# A nanobody against the archaeal protein Alba

The starting design was a 122-residue nanobody directed at the DNA/RNA-binding protein Alba from a Candidatus Bathyarchaeota archaeon. All structures and effects described here were computed rather than determined by experiment.

Target sequence: MAESQAGEKPIEKPRPPIPPNTILIGKKPLMSYATAVMMHFHSGAKELTIKARGRAISRAVDVVEVVRRRFFAGKIDVKNVAIGTETVGGGEDVRNVSTIEIQLELKE

Starting nanobody: QVQLVESGGGSVQPGGSLRLSCVVSGYTDGGFLYGWFRQVPGKGLEWVSGINGAKGSTYYADSVKGRFTISQDNAKNTVYLQMNSLKPEDTAMYYCAAVNLYYKDGDVDLYWGKGTQVTVSS

A model of the two together, with the target as the first chain:
């Protein structure tokens, strides 16, 4: 096997095992996530799932409300909101973190 | 890393035409959604048109449908917005955006250009 000596060329990796039509809210500005949601819905997506944990939960709700109220004029339904807990970290630094999943559907 | 550079803006009279270009550089091996957005100072961002880079499907806001045409030329790595029958209401800064359909590490992979000004006035 040619380990990494074939050079350090970029390797096209399979995407992580994130469910289709799912956007994870992270540390980027709110409008980055809102724009991504808008582009997905405007490009034919009918449903999207917004996931966040910990401090990103408030941002996820903000993203959903900005998209619904300002850009789609109420044509997006919130089909479901699920809250939960995820265990993160490892070894000595294991802790529980709150989670949210918001399922969105584009109405016509 | 993807970079987007818009050009083709300018001043025209109502009824005129302009063609905006968005040159895409960096890793562009298909799988991006491209969109044109516009913004008037003091107003919110408005989605104008989009194209699925892989499928070629095109999409338009109601306010521009029938007047604007989005297209792509993969040989030139360029996305175009042909704007016909321009109205004063079309005056705005126009931005090209791209989002990777294959998200790395689950985070959004979104890129913006710097914008090109379109002014439609009598």
């Amino acid at each position: 096997m040619a380990e990494s000596q074939a050079g350090e060329k970029p390797i096209e990796k399979p995407r992580p095992p994130i469910p289709p039509n799912t956007i994870l809210i992270g540390k980027k500005p709110l409008m980055s996530y809102a724009t991504a949601v808008m582009m997905h819905f405007h490009s034919g997506a009918k449903e999207l799932t917004i996931k966040a944990r910990g401090r990103a939960i408030s941002r996820a709700v903000d993203v959903v409300e900005v998209v619904r109220r300002r850009f789609f004029a109420g044509k997006i339904d919130v089909k479901n909101v699920a809250i939960g807990t995820e265990t993160v970290g490892g070894g000595e630094d294991v802790r529980n973190v709150s989670t949210i999943e918001i399922q969105l559907e584009l109405k016509e | 890393q993807v970079q987007l550079v818009e050009s083709g803006g300018g001043s025209v009279q109502p009824g005129g035409s302009l063609r905006l270009s968005c040159v895409v550089s960096g890793y562009t091996d298909g799988g991006f959604l491209y969109g044109w957005f516009r913004q008037v100072p003091g107003k919110g961002l408005e989605w104008v048109s989009g194209i699925n880079g892989a499928k070629g499907s095109t999409y338009y806001a109601d306010s521009v449908k029938g007047r604007f045409t989005i297209s792509q030329d993969n040989a030139k790595n360029t996305v175009y917005l042909q704007m016909n029958s321009l109205k004063p209401e079309d005056t705005a800064m126009y931005y090209c955006a791209a989002v990777n359909l294959y998200y790395k590490d689950g985070d959004v992979d979104l890129y913006w250009g710097k914008g090109t000004q379109v002014t439609v006035s009598s």

Residues are numbered sequentially along each chain, not by an antibody scheme.

The nanobody lay along a helical face of Alba. Its Leu33, Phe37, Ala97 and Val99 gathered around Alba's Met39, while its Trp47 and Tyr59 met Alba's His42. From CDR3 and the adjoining framework, Asp107, Val108, Leu110 and Trp112 covered the target from Lys28 to Ala36. This design was the first lead.

## 1. Gly35→Ser and Asp107→Glu

The nanobody's Gly35, in CDR1, grazed Alba's Met39. Asp107, in CDR3, lay against Alba's Lys28 and hydrogen-bonded to its Tyr33. The double variant was predicted to be about as effective a binder as the current lead, which was retained.

Ser35 packed against Met39, whereas the longer Glu107 lost both aspartate contacts and only brushed Alba's Leu24. A gain may have offset a loss, or neither mattered much.

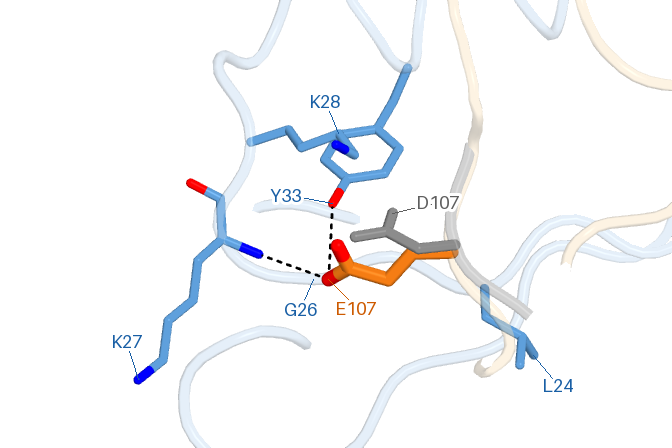
Asp107→Glu near Alba's Leu24, Lys28 and Tyr33, with the old side chain gray, the new one orange and target residues blue. These views use one predicted model apiece and draw its polar contacts as dashes; some don't hold up in repeat predictions, and the text doesn't count them.

## 2. Asn100→Leu

Asn100, in CDR3, had no lasting contact with Alba. With leucine in its place, binding was presumably reduced, and the mutation was dropped.

Leu100 found no partner either, although the nanobody's Tyr102 now touched Alba's Pro17. The contacts did not explain the decline.

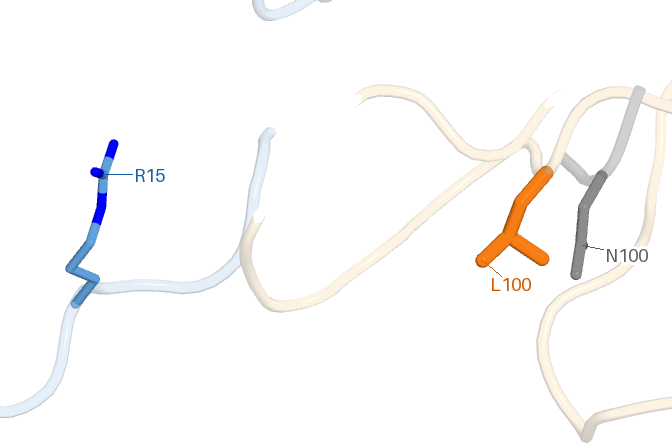
Asn100→Leu with Alba's Arg15.

## 3. Leu110→Trp

Leu110, in CDR3, rested on Ser32 and Thr35 of the target helix. The predicted affinity conferred by tryptophan trailed far behind that of the current lead.

The complex could no longer be modelled reliably. The large, rigid indole probably could not fit where leucine lay close against the helix. Leu110 stayed.

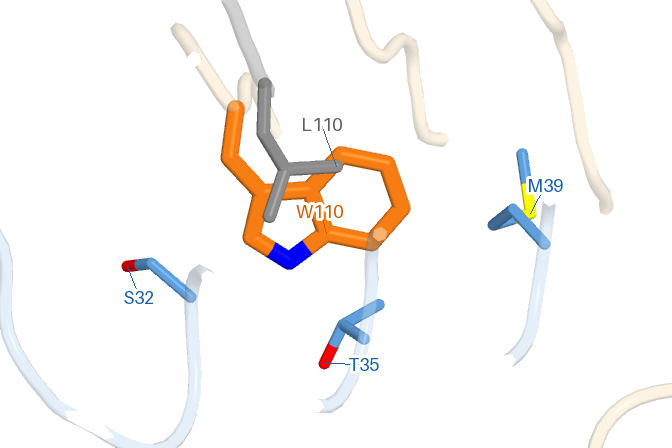
Leu110→Trp with Alba's Ser32, Thr35 and Met39.

## 4. Tyr59→Ser and Val108→Asp

Tyr59, in CDR2, covered Alba's His42, Ser43 and Gly44 and hydrogen-bonded to the Ser43 backbone. Val108, in CDR3, packed against Alba's Tyr33 and Ala36, with a backbone hydrogen bond to its Lys28. Predicted affinity was severely compromised, and both mutations were discarded.

No dependable binding geometry emerged. Serine lacks tyrosine's reach and surface, and aspartate would bring charge into a nonpolar contact, so either could have been responsible.

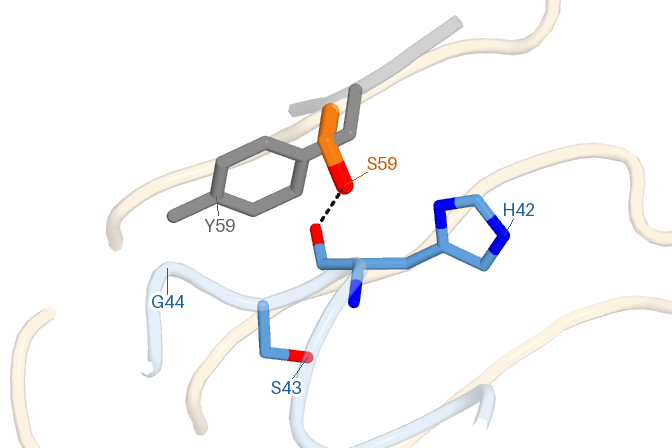
Tyr59→Ser with Alba's His42, Ser43 and Gly44.

## 5. Ala97→Val

Ala97, at the base of CDR3, touched Alba's Met39. With valine there, the nanobody was expected to bind more avidly, and this variant became the current lead.

Val97 still met Met39, perhaps filling the space beside it more snugly with two extra carbons. The nanobody's Phe37 gained a contact with Alba's Met38, and Leu110 exchanged Alba's Ser32 for Ala36. Tyr103 lost a hydrogen bond to Alba's His40, so the benefit may have come from the overall repacking.

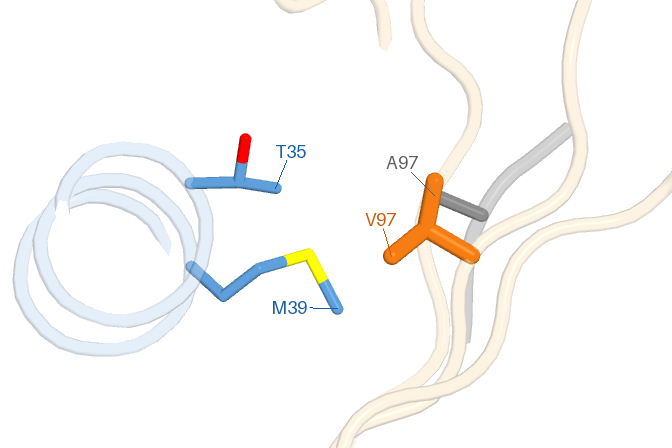
Ala97→Val with Alba's Thr35 and Met39.

## 6. Gly56→Leu

Gly56, in CDR2, made no regular contact with the target. Benchmarked against the current lead, the leucine variant ranked lower for predicted binding and was set aside.

Leu56 did not engage Alba, and Val97 lost its contact with the target's Met39. Glycine permits backbone angles that leucine disfavors, so a strained loop may have disturbed the fit indirectly.

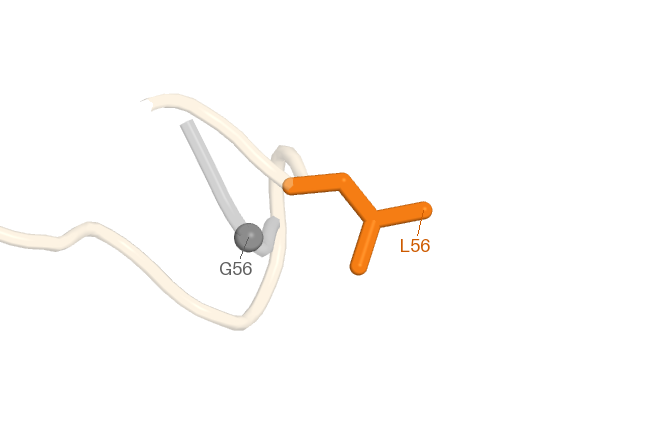
Gly56→Leu, with the old binder laid onto the new pose and no target residue close enough to draw.

## 7. Leu101→Thr

Leu101, in CDR3, only skimmed Alba's His40. The threonine variant was modelled as a roughly equally effective binder, and the lead did not change.

The smaller, more polar Thr101 had no persistent contact, suggesting that the touch on His40 had contributed little.

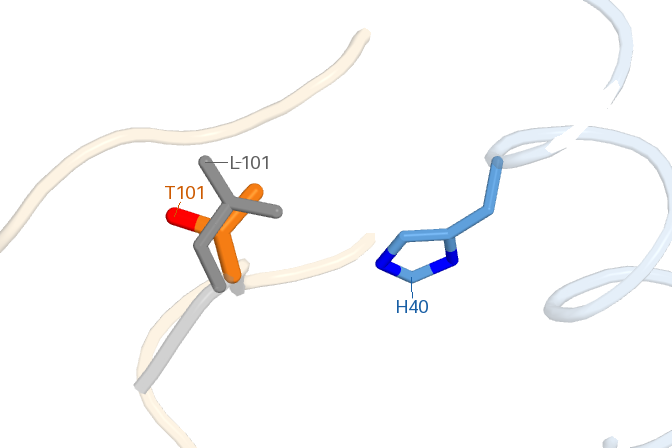
Leu101→Thr with Alba's His40.

## 8. Gly30→Ser and Leu33→Ile

Both positions lay in CDR1. Gly30 had no settled contact, while Leu33 spanned Alba's Met39, His40 and Ser43. With both mutations applied, predicted binding was reduced, and neither was kept.

The nanobody shifted on the target. Ser30 brushed Alba's Glu12, Ile33 held only Met39, and Val108 lost its backbone hydrogen bond to Alba's Lys28. This round alone could not apportion the loss.

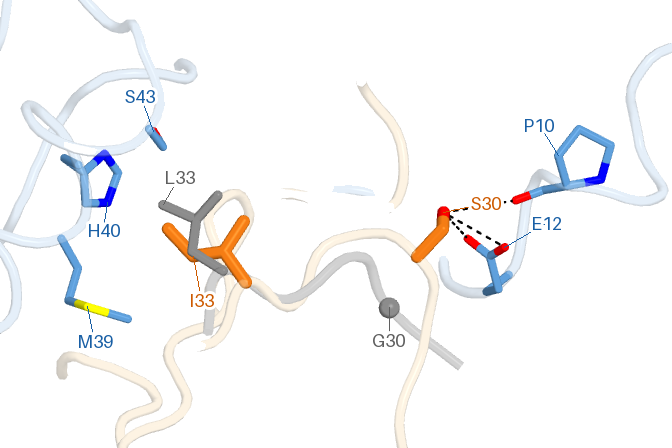
Leu33→Ile and Gly30→Ser with Alba's Glu12, Met39, His40 and Ser43.

## 9. Leu33→Ile

Leu33, with its three partners on the target helix, was now mutated alone. The computed affinity conferred by isoleucine trailed that of the current lead, so leucine remained.

Ile33 kept Alba's Met39 and Ser43 but missed His40. Elsewhere, Val99 gained Alba's Ala36 and Tyr103 lost Alba's Ile18. Isoleucine matches leucine in size but branches nearer the backbone, which probably suited this surface less well.

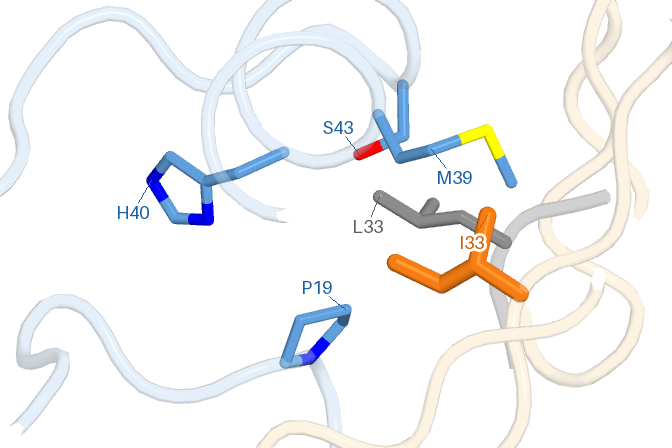
Leu33→Ile with Alba's Met39, His40 and Ser43.

## 10. Leu33→Ile and Tyr103→Pro

The same mutation at Leu33 was paired with one in CDR3, where Tyr103 lay on Alba's Ile18 and Ile23 and hydrogen-bonded to the backbone of its Thr22. Modelled affinity was compromised, and the lead stood.

Ile33 again missed His40, and Pro103 retained only Ile18. Since isoleucine alone had already lowered predicted binding, the proline's own effect was unclear.

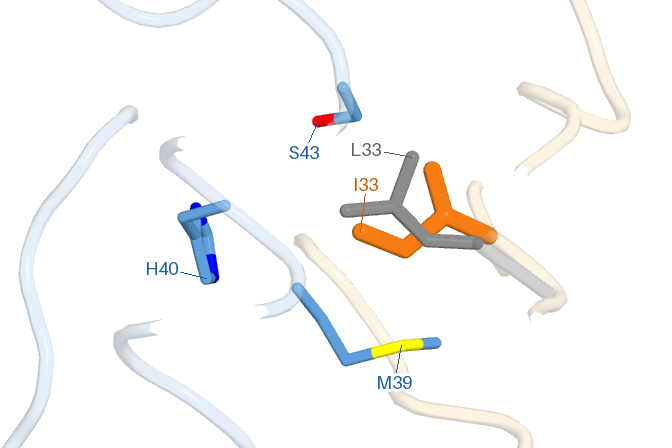
Leu33→Ile with Alba's Met39, His40 and Ser43.

## 11. Val99→Leu and Tyr103→Pro

Val99, in CDR3, packed against Alba's Met39, and Tyr103 held the target's Ile18, Thr22 and Ile23. With leucine and proline in their places, the nanobody was predicted to bind more avidly. The pair joined Val97 in the new lead.

The longer Leu99 bridged Alba's Ala36 and Met39, and Val108 also gained packing against Ala36. Pro103 had no stable contact with the target. Fuller hydrophobic coverage of the helix was a plausible cause, but proline might also have helped by stiffening the loop, and neither mutation was tested alone.

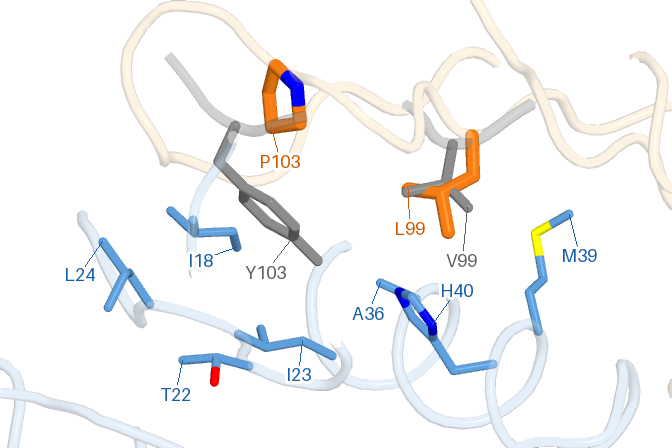
Val99→Leu and Tyr103→Pro with Alba's Ile18, Thr22, Ile23, Ala36 and Met39.

## 12. Asp107→Ser and Leu110→Phe

Asp107 packed against Alba's Lys28 and Tyr33 and hydrogen-bonded to the latter, while Leu110 sat on Alba's Thr35 and Ala36. Set against the current lead, this variant ranked far lower for predicted binding and was abandoned.

Ser107 fell out of contact, and Phe110 lay on Alba's Ser32, Thr35 and Met39. Leu99 gained Alba's His40, but Val108 lost both its backbone bond to Lys28 and its packing on Ala36. Glu107 had shed the aspartate's contacts without evident cost in round 1, whereas Trp110 had fared badly in round 3. Aromatic bulk was therefore the likelier cause, though it was not isolated here.

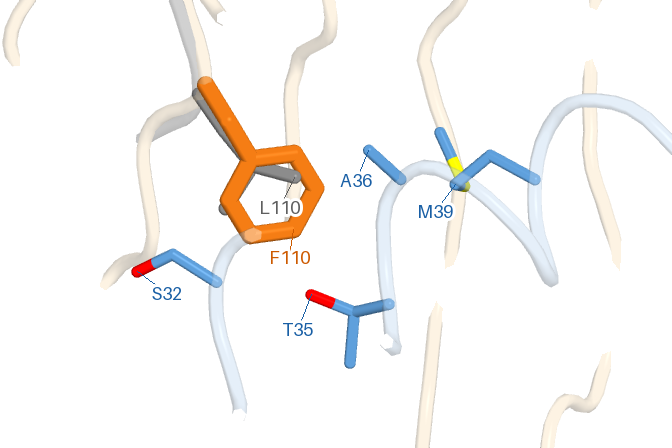
Leu110→Phe with Alba's Ser32, Thr35, Ala36 and Met39.

## 13. Lys104→Glu

Lys104, in CDR3, had no consistent partner on Alba. The glutamate variant was computed to bind about as well as the current lead and was not adopted.

Glu104 was likewise unengaged, which probably explained why reversing the charge mattered so little.

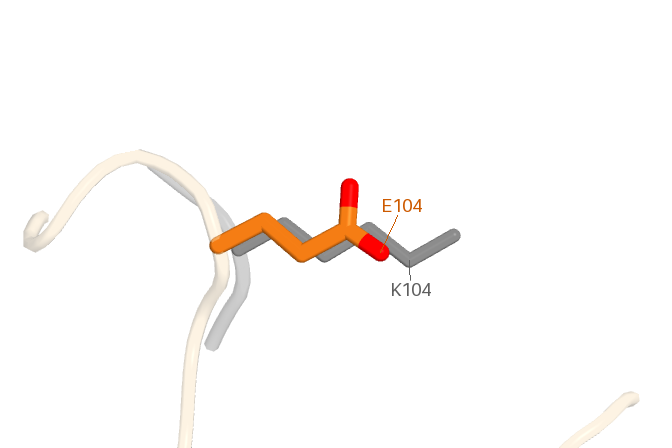
Lys104→Glu, with no target residue close enough to draw.

## 14. Val97→Ala

This mutation reversed round 5 at a residue touching Alba's Met39. With alanine restored, binding was presumably maintained, and the lead kept Val97.

Ala97 still touched Met39, and Leu110 moved from Alba's Ala36 back to Ser32. Valine's earlier advantage apparently depended on context, perhaps because Leu99 now supplied enough packing nearby.

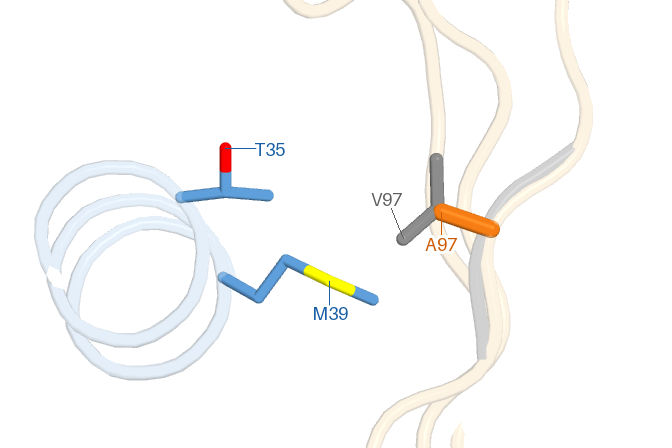
Val97→Ala with Alba's Thr35 and Met39.

## 15. Asp109→Glu

Asp109, in CDR3, made glancing contact with Alba's Lys28. The predicted affinity conferred by glutamate roughly equalled that of the current lead, which remained in place.

Glu109 kept the negative charge but engaged the lysine no more firmly. Leu110 again traded Alba's Ala36 for Ser32, apparently at little cost.

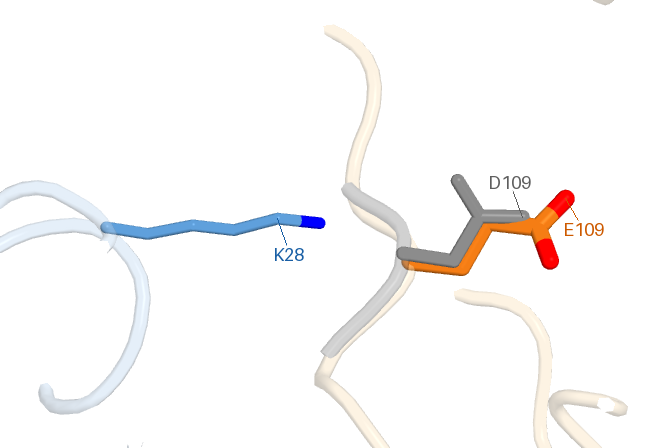
Asp109→Glu with Alba's Lys28.

## 16. Tyr34→Phe and Lys104→Glu

Tyr34, in CDR1, lightly touched Alba's Met39, while Lys104 had no steady partner. Expected affinity was essentially unaltered, and neither mutation was carried forward.

Phe34 kept the same faint contact, and Glu104 again formed none. The tyrosine hydroxyl thus seemed dispensable.

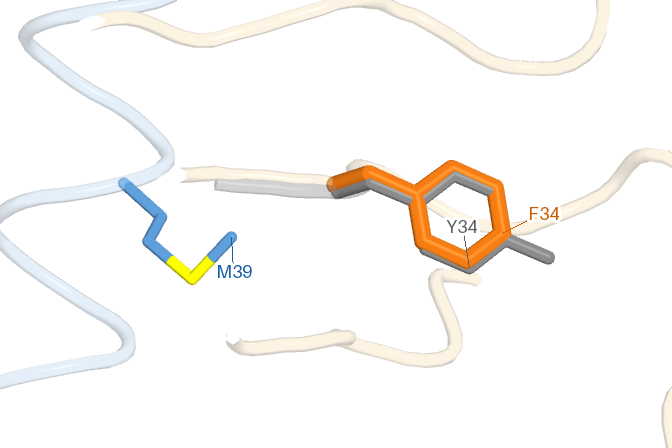
Tyr34→Phe with Alba's Met39.

## The final design and what Alba favors

The best design was the lead from round 11, carrying Ala97→Val, Val99→Leu and Tyr103→Pro. It was predicted to bind better than the starting nanobody, with a confidently modelled interface.

Final nanobody: QVQLVESGGGSVQPGGSLRLSCVVSGYTDGGFLYGWFRQVPGKGLEWVSGINGAKGSTYYADSVKGRFTISQDNAKNTVYLQMNSLKPEDTAMYYCVALNLYPKDGDVDLYWGKGTQVTVSS

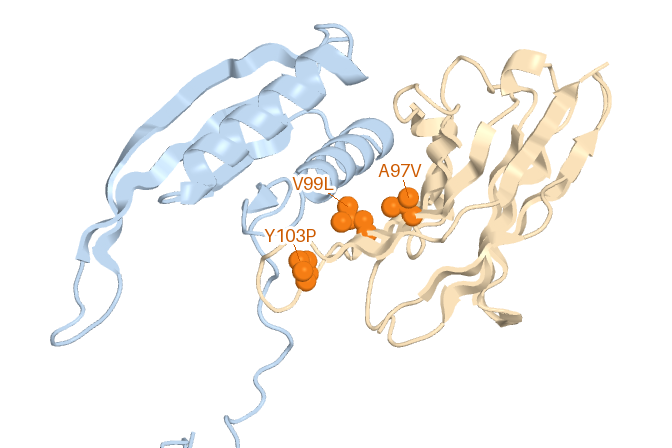
The final complex, with Alba pale blue, the nanobody pale orange and side chains that differ from the start as orange spheres.

The predictions favored close hydrophobic packing around Alba's Thr35, Ala36 and Met39, supplied by the nanobody's Leu33, Phe37, Val97, Leu99, Leu110 and Trp112. Shape mattered as well as size, with leucine preferred to isoleucine at 33. Leucine at 99, introduced together with Pro103, accompanied a gain, after which either alanine or valine served at 97.

At one edge of the site, the nanobody's aromatic Trp47 and Tyr59 met Alba's His42 and Ser43. At the other, Asp107 and the nonpolar Val108 engaged Alba's Lys28 and Tyr33. The models supported keeping these residues, although the evidence for 59, 107 and 108 came from paired mutations, and Trp47, like Phe37 and Trp112, was never varied. Nanobody positions 34, 101, 104 and 109 tolerated the substitutions tried.

The predictions argued against aromatic bulk at 110, against combining Ser59 with Asp108, and against leucine at 56 or 100, where it added hydrophobic surface without engaging the target.